Student: The target is a LuxR family transcriptional regulator from Pseudomonadota.

Target sequence: MTRLALNMTPPTAVALSTRECEVLKWAAEGKTAYEIGMILGLTERTINFHISRSIAKLDASNKTNAVVKAVLMGLIVFV

Starting binder: SLADIDNQPFPSDTAKLRYKILLRVVSIRMAGGDSADEARRVADEMMKGMSPEDRRKMKKQVEVVIRFV

A model of the two together, with the target as the first chain:
């Protein structure tokens, strides 16, 4: 198993901000940071900052891993 | 592992099942190859006890995980 499987243990105290959740949800829909910035009225740099904070909070290796972990933990949900 | 999940606290049996399904999908995808259809089939089998609405929501989560793994 790769680092994704090793990092899939649910953290007990992870809390993403509302903005971090919004950004990850758009990223999971395939939007780039530039596109997310256009959608949310924020700069690409600000979007990348939120992605970086989400990665750190989730103890993830990258954006893709952070999205997967957030979905697994129910921190972001698609309806 | 899936065995360790049974020892972890979850807010509900539904939350536990959702996590088990998604982790199984990740495991199938990480095993390599063109595994997306296999992951879908296994997830569908694990969803058999879910309501139609819960299955619909779960399928969306499965597709996100398949894309990103």
């Amino acid at each position: 198993m790769t680092r994704l499987a090793l990092n899939m243990t649910p953290p007990t105290a992870v809390a993403l901000s509302t903005r971090e959740c919004e950004v990850l949800k758009w990223a999971a829909e395939g939007k780039t940071a530039y596109e997310i910035g256009m959608i949310l009225g924020l700069t690409e740099r600000t979007i990348n900052f939120h992605i970086s904070r989400s990665i750190a909070k989730l103890d993830a290796s990258n954006k893709t891993n952070a999205v997967v972990k957030a979905v697994l933990m129910g921190l972001i949900v698609f309806v | 592992s899936l065995a360790d999940i049974d020892n972890q606290p979850f807010p509900s049996d539904t939350a536990k099942l959702r996590y088990k399904i998604l982790l199984r999908v990740v495991s199938i995808r990480m095993a390599g190859g063109d595994s997306a259809d296999e992951a879908r089939r296994v997830a569908d089998e694990m969803m058999k006890g879910m309501s139609p609405e819960d299955r619909r929501k779960m399928k969306k989560q499965v597709e996100v995980v398949i894309r990103f793994v």

All structures and changes in binding here are computed, not measured.

The first design is p.Leu23Tyr, in binder helix 2, where the leucine rests against target Met8. How does it fare?

Tutor: It is far superior by the score and becomes the running best. Tyr23 still meets target Met8, and its larger ring may cover that flexible side chain better. Binder Tyr19 also reaches target Met73, and binder Val65 reaches target Val71.

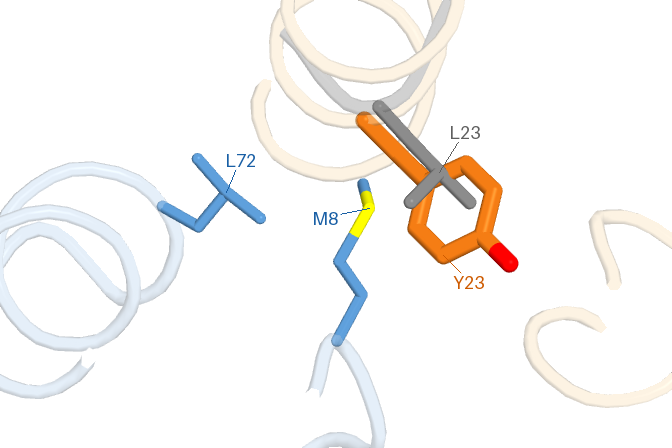
The site of p.Leu23Tyr, with the old side chain gray, the new one orange, and target Met8 and Leu72 blue. Dashes in these pictures mark polar contacts in a single prediction; the text goes by what most predictions agree on, which may be fewer bonds.

Student: What about p.Arg18Val + p.Gln61Met? Arg18 grazes target Val71, Leu72 and Gly74. Gln61, in helix 4, lies against target Val77 and Phe78 and hydrogen-bonds to the latter's backbone.

Tutor: The pair is far inferior by the score, with no reliable placement on the target. Methionine cannot replace the amide's hydrogen bond, but either substitution could be responsible.

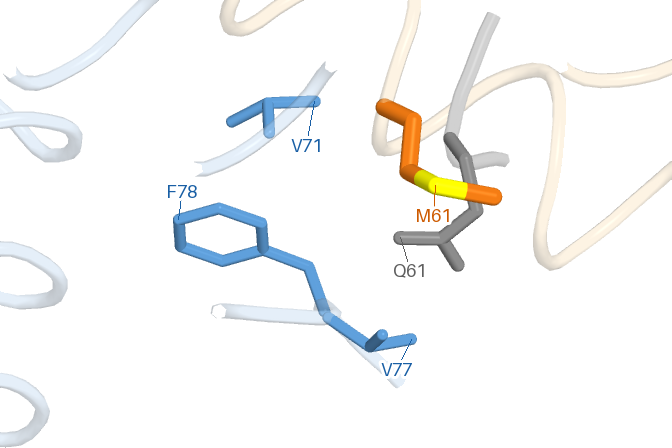
Substitution p.Gln61Met beside target Val71, Val77 and Phe78.

Student: And p.Arg18Gly alone, at that same lightly touching arginine?

Tutor: Again far inferior, and the binding mode is uncertain. Arg18 seems to matter more than its light contacts suggest, although glycine may also destabilize helix 2.

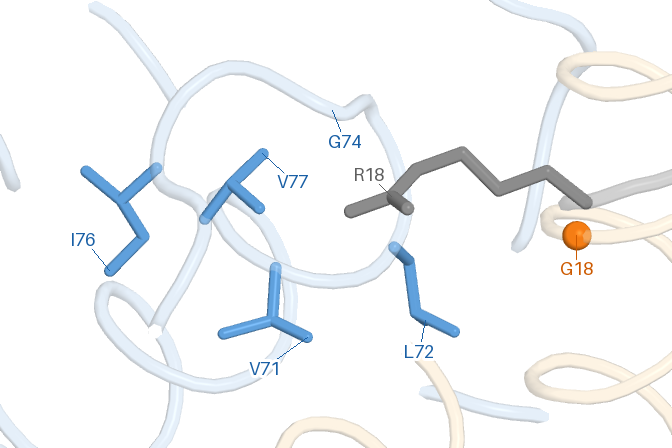
Substitution p.Arg18Gly near target Val71, Leu72 and Gly74.

Student: Binder Met30, in helix 2, contacts target Leu4 and Leu6. What does p.Met30Gln do?

Tutor: It roughly ties with the running best and is not kept. Gln30 touches target Leu4 and bonds to the backbone of target Thr2, but the binder shifts and its Tyr19 loses a bond to the target Met8 backbone. These changes may cancel.

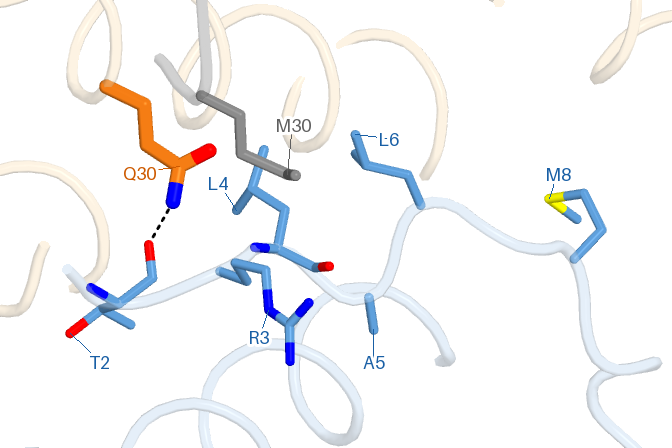
Substitution p.Met30Gln with target Thr2, Leu4 and Leu6.

Student: Next is p.Tyr23Glu + p.Gln61Arg + p.Phe68Ala. Tyr23 meets target Met8, Gln61 meets target Val77 and Phe78, and Phe68, in helix 4, covers target Ala28, Thr64 and Val67.

Tutor: By the score this is far inferior, and no convincing complex emerges. Adding charges near nonpolar surfaces while removing two rings is plausibly costly, though the effects cannot be separated.

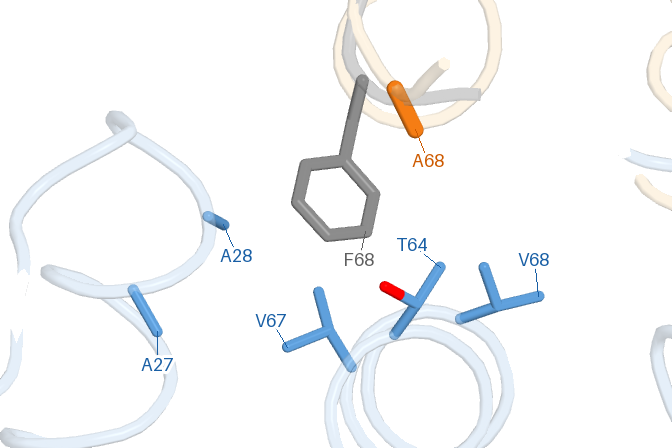
Substitution p.Phe68Ala overlaid on the earlier pose, by target Ala28, Thr64 and Val67.

Student: How about p.Met30Gln + p.Val65Leu? Met30 touches target Leu4 and Leu6, and Val65, in helix 4, touches target Val71.

Tutor: This design is superior by the score, and both substitutions carry forward. Leu65 stays on target Val71, while Gln30 only brushes target Thr2 to Leu4. The binder shifts, bringing its Phe10 onto target Pro11 and moving its Tyr23 from target Met8 to Leu6. Since p.Met30Gln alone is neutral, the gain probably depends on leucine, whose extra reach may suit this nonpolar patch.

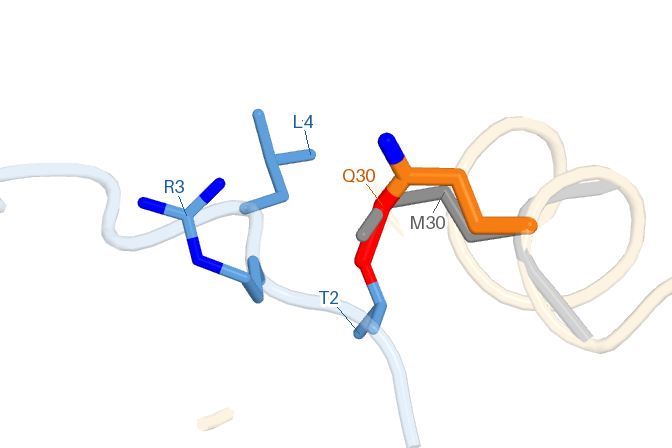
Substitution p.Met30Gln by target Thr2, Arg3 and Leu4, with the old binder overlaid on the new pose.

Student: In p.Lys57Ile + p.Ile66Val, neither original helix 4 residue has a lasting target contact. What happens?

Tutor: The score hardly moves, so the running best stands. The pose shifts, but Ile57 only skims target Phe78 and Val66 remains unengaged, which may explain the tie.

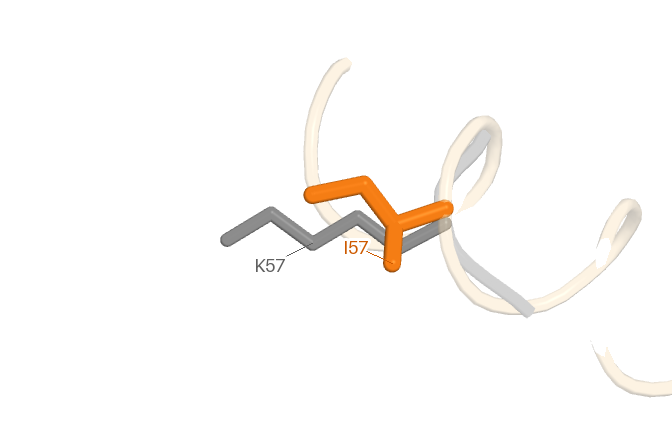
Substitution p.Lys57Ile, with no target residue close enough to draw.

Student: And p.Gln8Trp + p.Lys60Leu? Gln8, in a loop, touches target Met8, and Lys60, in helix 4, lies along target Phe78 and Val79.

Tutor: It is about level and is set aside. Trp8 spreads over target Met8 through Pro11, while Leu60 retains only target Val79. A gain at one site may offset a loss at the other.

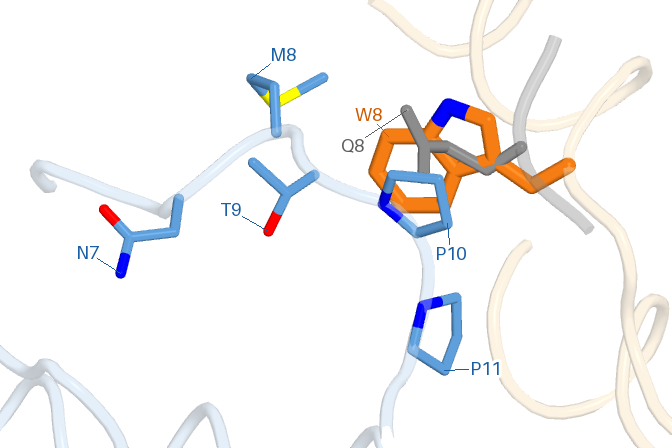
Substitution p.Gln8Trp alongside target Asn7 through Pro11.

Student: What of p.Tyr19Ile + p.Leu65Asn? Tyr19, in helix 2, sits against target Met8, Leu72 and Met73, and Leu65 against target Val71.

Tutor: That is far inferior by the score, with no dependable pose. Losing the ring, placing a polar amide against valine, or both, could disrupt the hydrophobic interface.

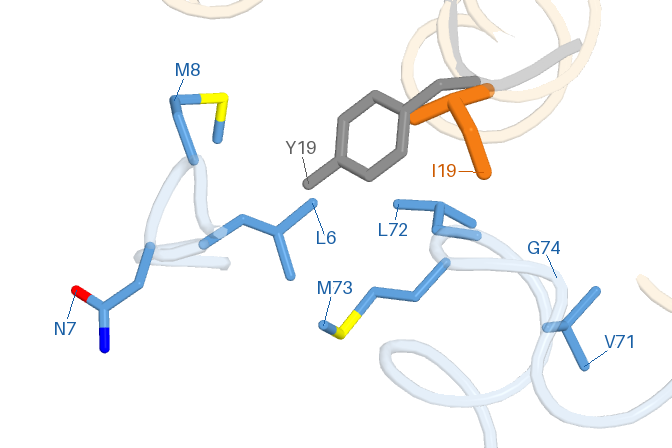
Substitution p.Tyr19Ile overlaid on the earlier pose, near target Met8, Leu72 and Met73.

Student: Binder Asp4, in helix 1, makes no consistent target contact. How does p.Asp4Met compare?

Tutor: It is essentially equal and is not adopted. Methionine finds no steady partner either, so the position probably contributes little.

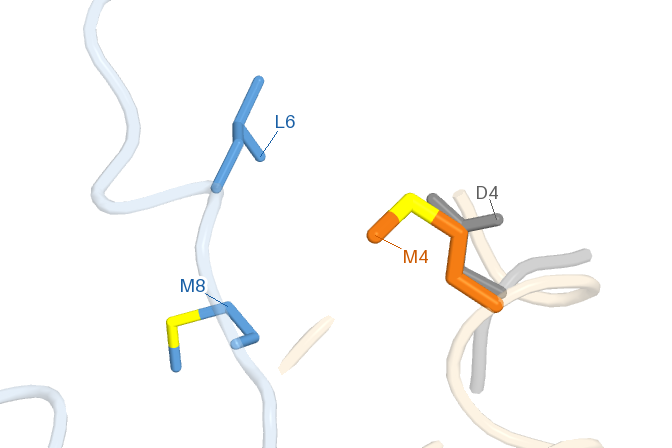
Substitution p.Asp4Met with target Leu6 and Met8.

Student: Then p.Gln8Leu + p.Phe68Asn? Gln8 contacts target Met8, and Phe68 now covers target Ala28, Thor64, Val67 and Val68.

Tutor: The result is far inferior, and the binder cannot be placed with confidence. Polar asparagine seems a poor match for that largely nonpolar patch, though Leu8 may share the blame.

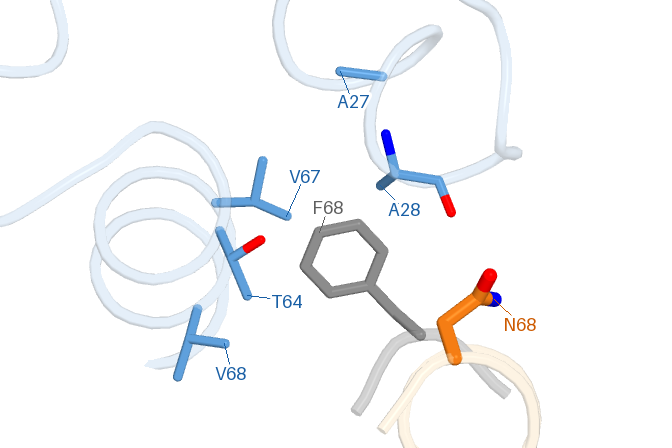
Substitution p.Phe68Asn overlaid on the earlier pose, by target Ala28, Thr64, Val67 and Val68.

Student: Consider p.Tyr19Ser + p.Val69Ala. Tyr19 touches target Met8, Leu72 and Met73, while the binder's terminal Val69 grazes target Val68.

Tutor: The score puts it far below the running best. Ser19 has no stable contact, Ala69 still grazes its partner, and the binder shifts, pulling its Leu22 off target Val71. The missing ring is the likelier cause, though it is not isolated.

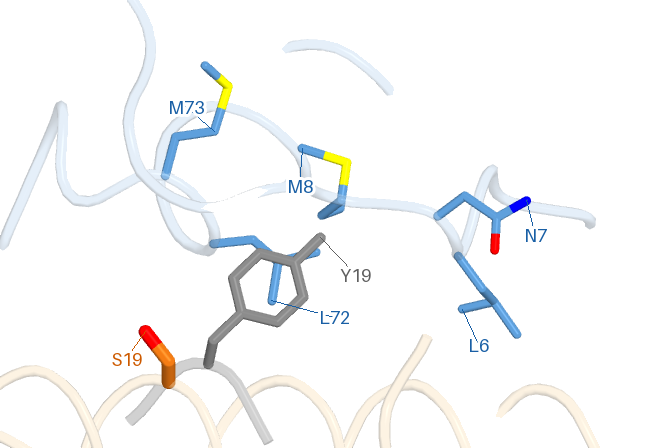
Substitution p.Tyr19Ser near target Met8, Leu72 and Met73.

Student: What about p.Asp4Pro + p.Gln8Met + p.Phe68Val? Asp4 has no steady partner, Gln8 meets target Met8, and Phe68 meets target Ala28, Thor64, Val67 and Val68.

Tutor: Superior by the score, this becomes the running best. Pro4 stays unengaged, binder Met8 lies against target Met8, and binder Val68 keeps target Ala28 and Val67. Binder Arg18 gains a hydrogen bond to the target Val71 backbone, and binder Tyr23 regains target Met8. Position 68 apparently accepts a smaller hydrophobic side chain, but no single substitution can claim the gain.

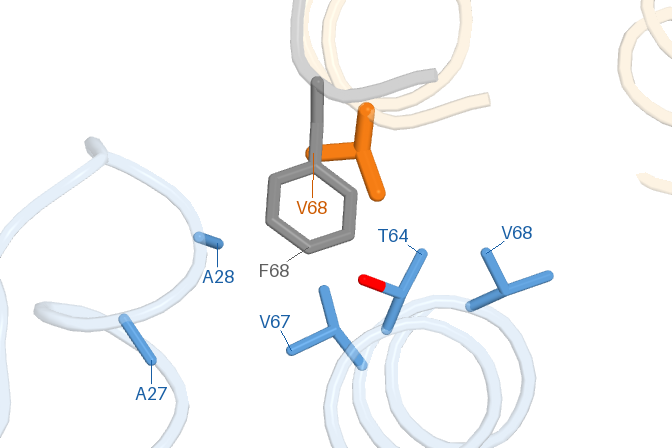
Substitution p.Phe68Val beside target Ala28, Thr64, Val67 and Val68.

Student: And p.Lys16Arg + p.Gly33Pro, in helix 2 and a loop, where neither residue steadily touches the target?

Tutor: There is no real change, and neither is kept. The new residues also lack lasting contacts, the likely reason.

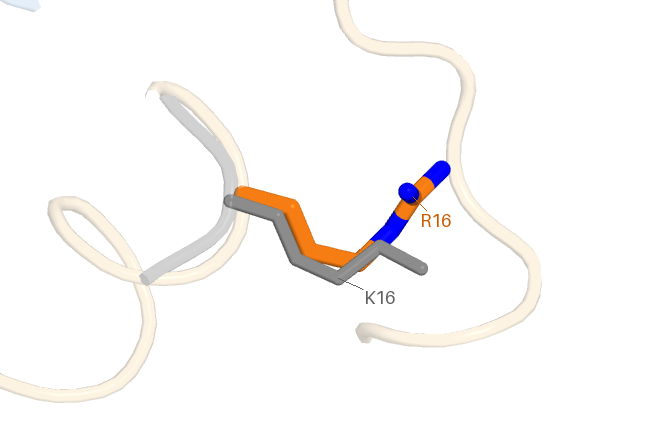
Substitution p.Lys16Arg, with no target residue within drawing range.

Student: Binder Pro4 has no regular partner. Does p.Pro4Met matter?

Tutor: The designs are comparable by the score, so proline stays. Like aspartate and proline, methionine does not engage the target, suggesting a tolerant position.

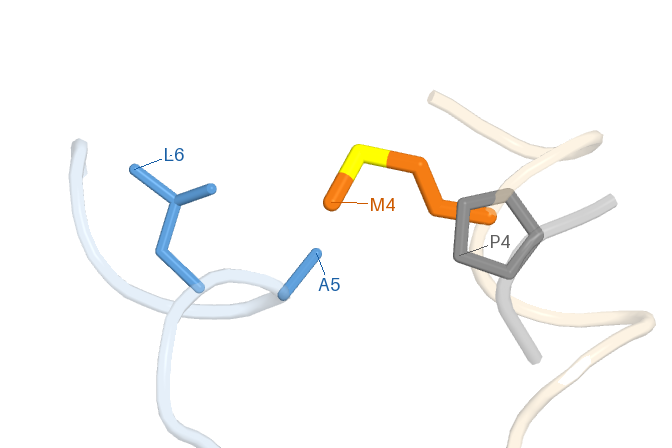
Substitution p.Pro4Met with target Ala5 and Leu6.

Student: How does p.Ile5Met + p.Tyr19Phe + p.Leu22His do? Ile5, in helix 1, touches target Met8. In helix 2, Tyr19 now touches target Leu72, and Leu22 target Val71 and Leu72.

Tutor: It is inferior by a wide margin. Phe19 and His22 keep those partners, but Met5 disengages, binder Arg18 loses its bond to target Val71, and binder Tyr23 leaves target Met8. Histidine may be too polar here, or the tyrosine hydroxyl or Ile5 may matter; the contacts cannot decide.

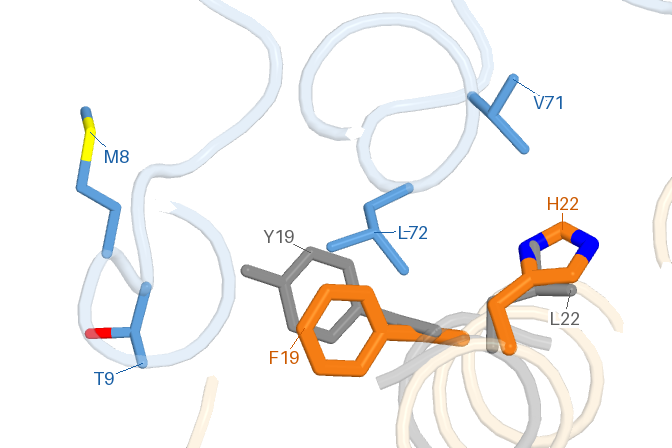
Substitutions p.Tyr19Phe + p.Leu22His near target Met8, Val71 and Leu72.

Student: And p.Gln30Arg + p.Asp37Glu + p.Gln61Val? Gln30 touches target Leu4, Asp37 in helix 3 has no steady contact, and Gln61 still meets target Val77 and bonds to the target Phe78 backbone.

Tutor: This is far inferior by the score. Arg30 and Glu37 have no stable partners, and Val61 merely brushes target Val71 and Phe78. Valine's short side chain cannot make the hydrogen bond, a plausible cause, though losing the target Leu4 contact may contribute.

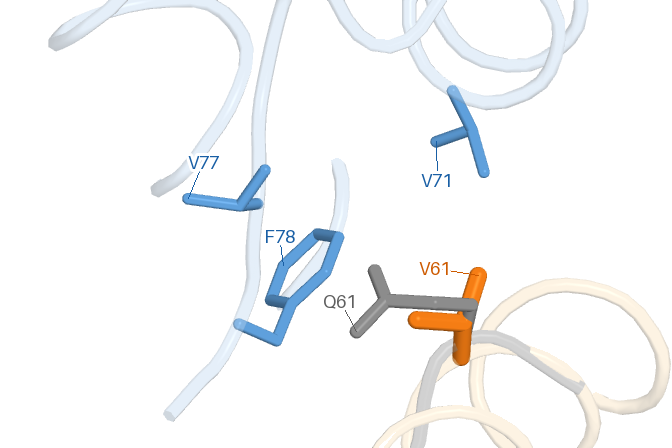
Substitution p.Gln61Val beside target Val71, Val77 and Phe78.

Student: Which design is best overall?

Tutor: The one carrying p.Asp4Pro + p.Gln8Met + p.Leu23Tyr + p.Met30Gln + p.Val65Leu + p.Phe68Val. It is far superior to the start by the score, and its interface is confidently predicted.

Final binder: SLAPIDNMPFPSDTAKLRYKILYRVVSIRQAGGDSADEARRVADEMMKGMSPEDRRKMKKQVEVLIRVV

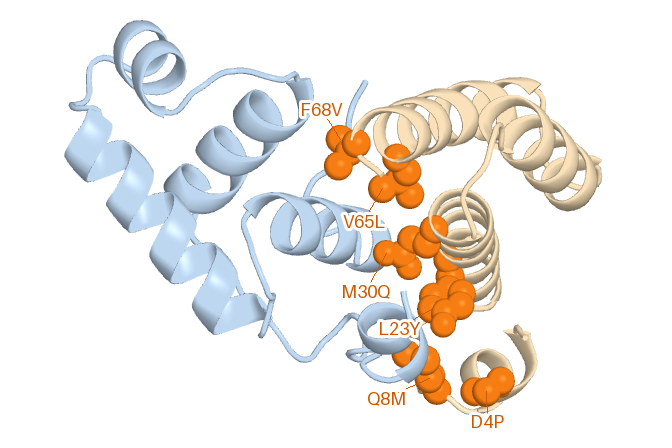
The final complex, with the target pale blue, the binder pale orange, and side chains that differ from the start as orange spheres.

Student: So what does this target want from a binder?

Tutor: The predictions favor hydrophobic coverage supported by hydrogen bonds to the target's backbone. The clearest gains come from binder Tyr23, an aromatic ring against target Leu4 and Met8, and, with Gln30 present, binder Leu65, a longer aliphatic side chain against target Val68, Val71 and Leu72. Binder Tyr19 and Leu22 also cover target Leu72, while valine or phenylalanine at binder position 68 suits target Ala28 and Val67.

They also favor keeping binder Arg18, which bonds to the backbone of target Val71 and Leu72, and binder Gln61, which bonds to that of target Phe78. They argue against shortening Arg18, replacing Tyr19 or Gln61, or putting polar or tiny side chains at binder positions 22, 23, 65 and 68, although only the Arg18 warning is backed by a lone substitution. Changes away from the interface make little predicted difference.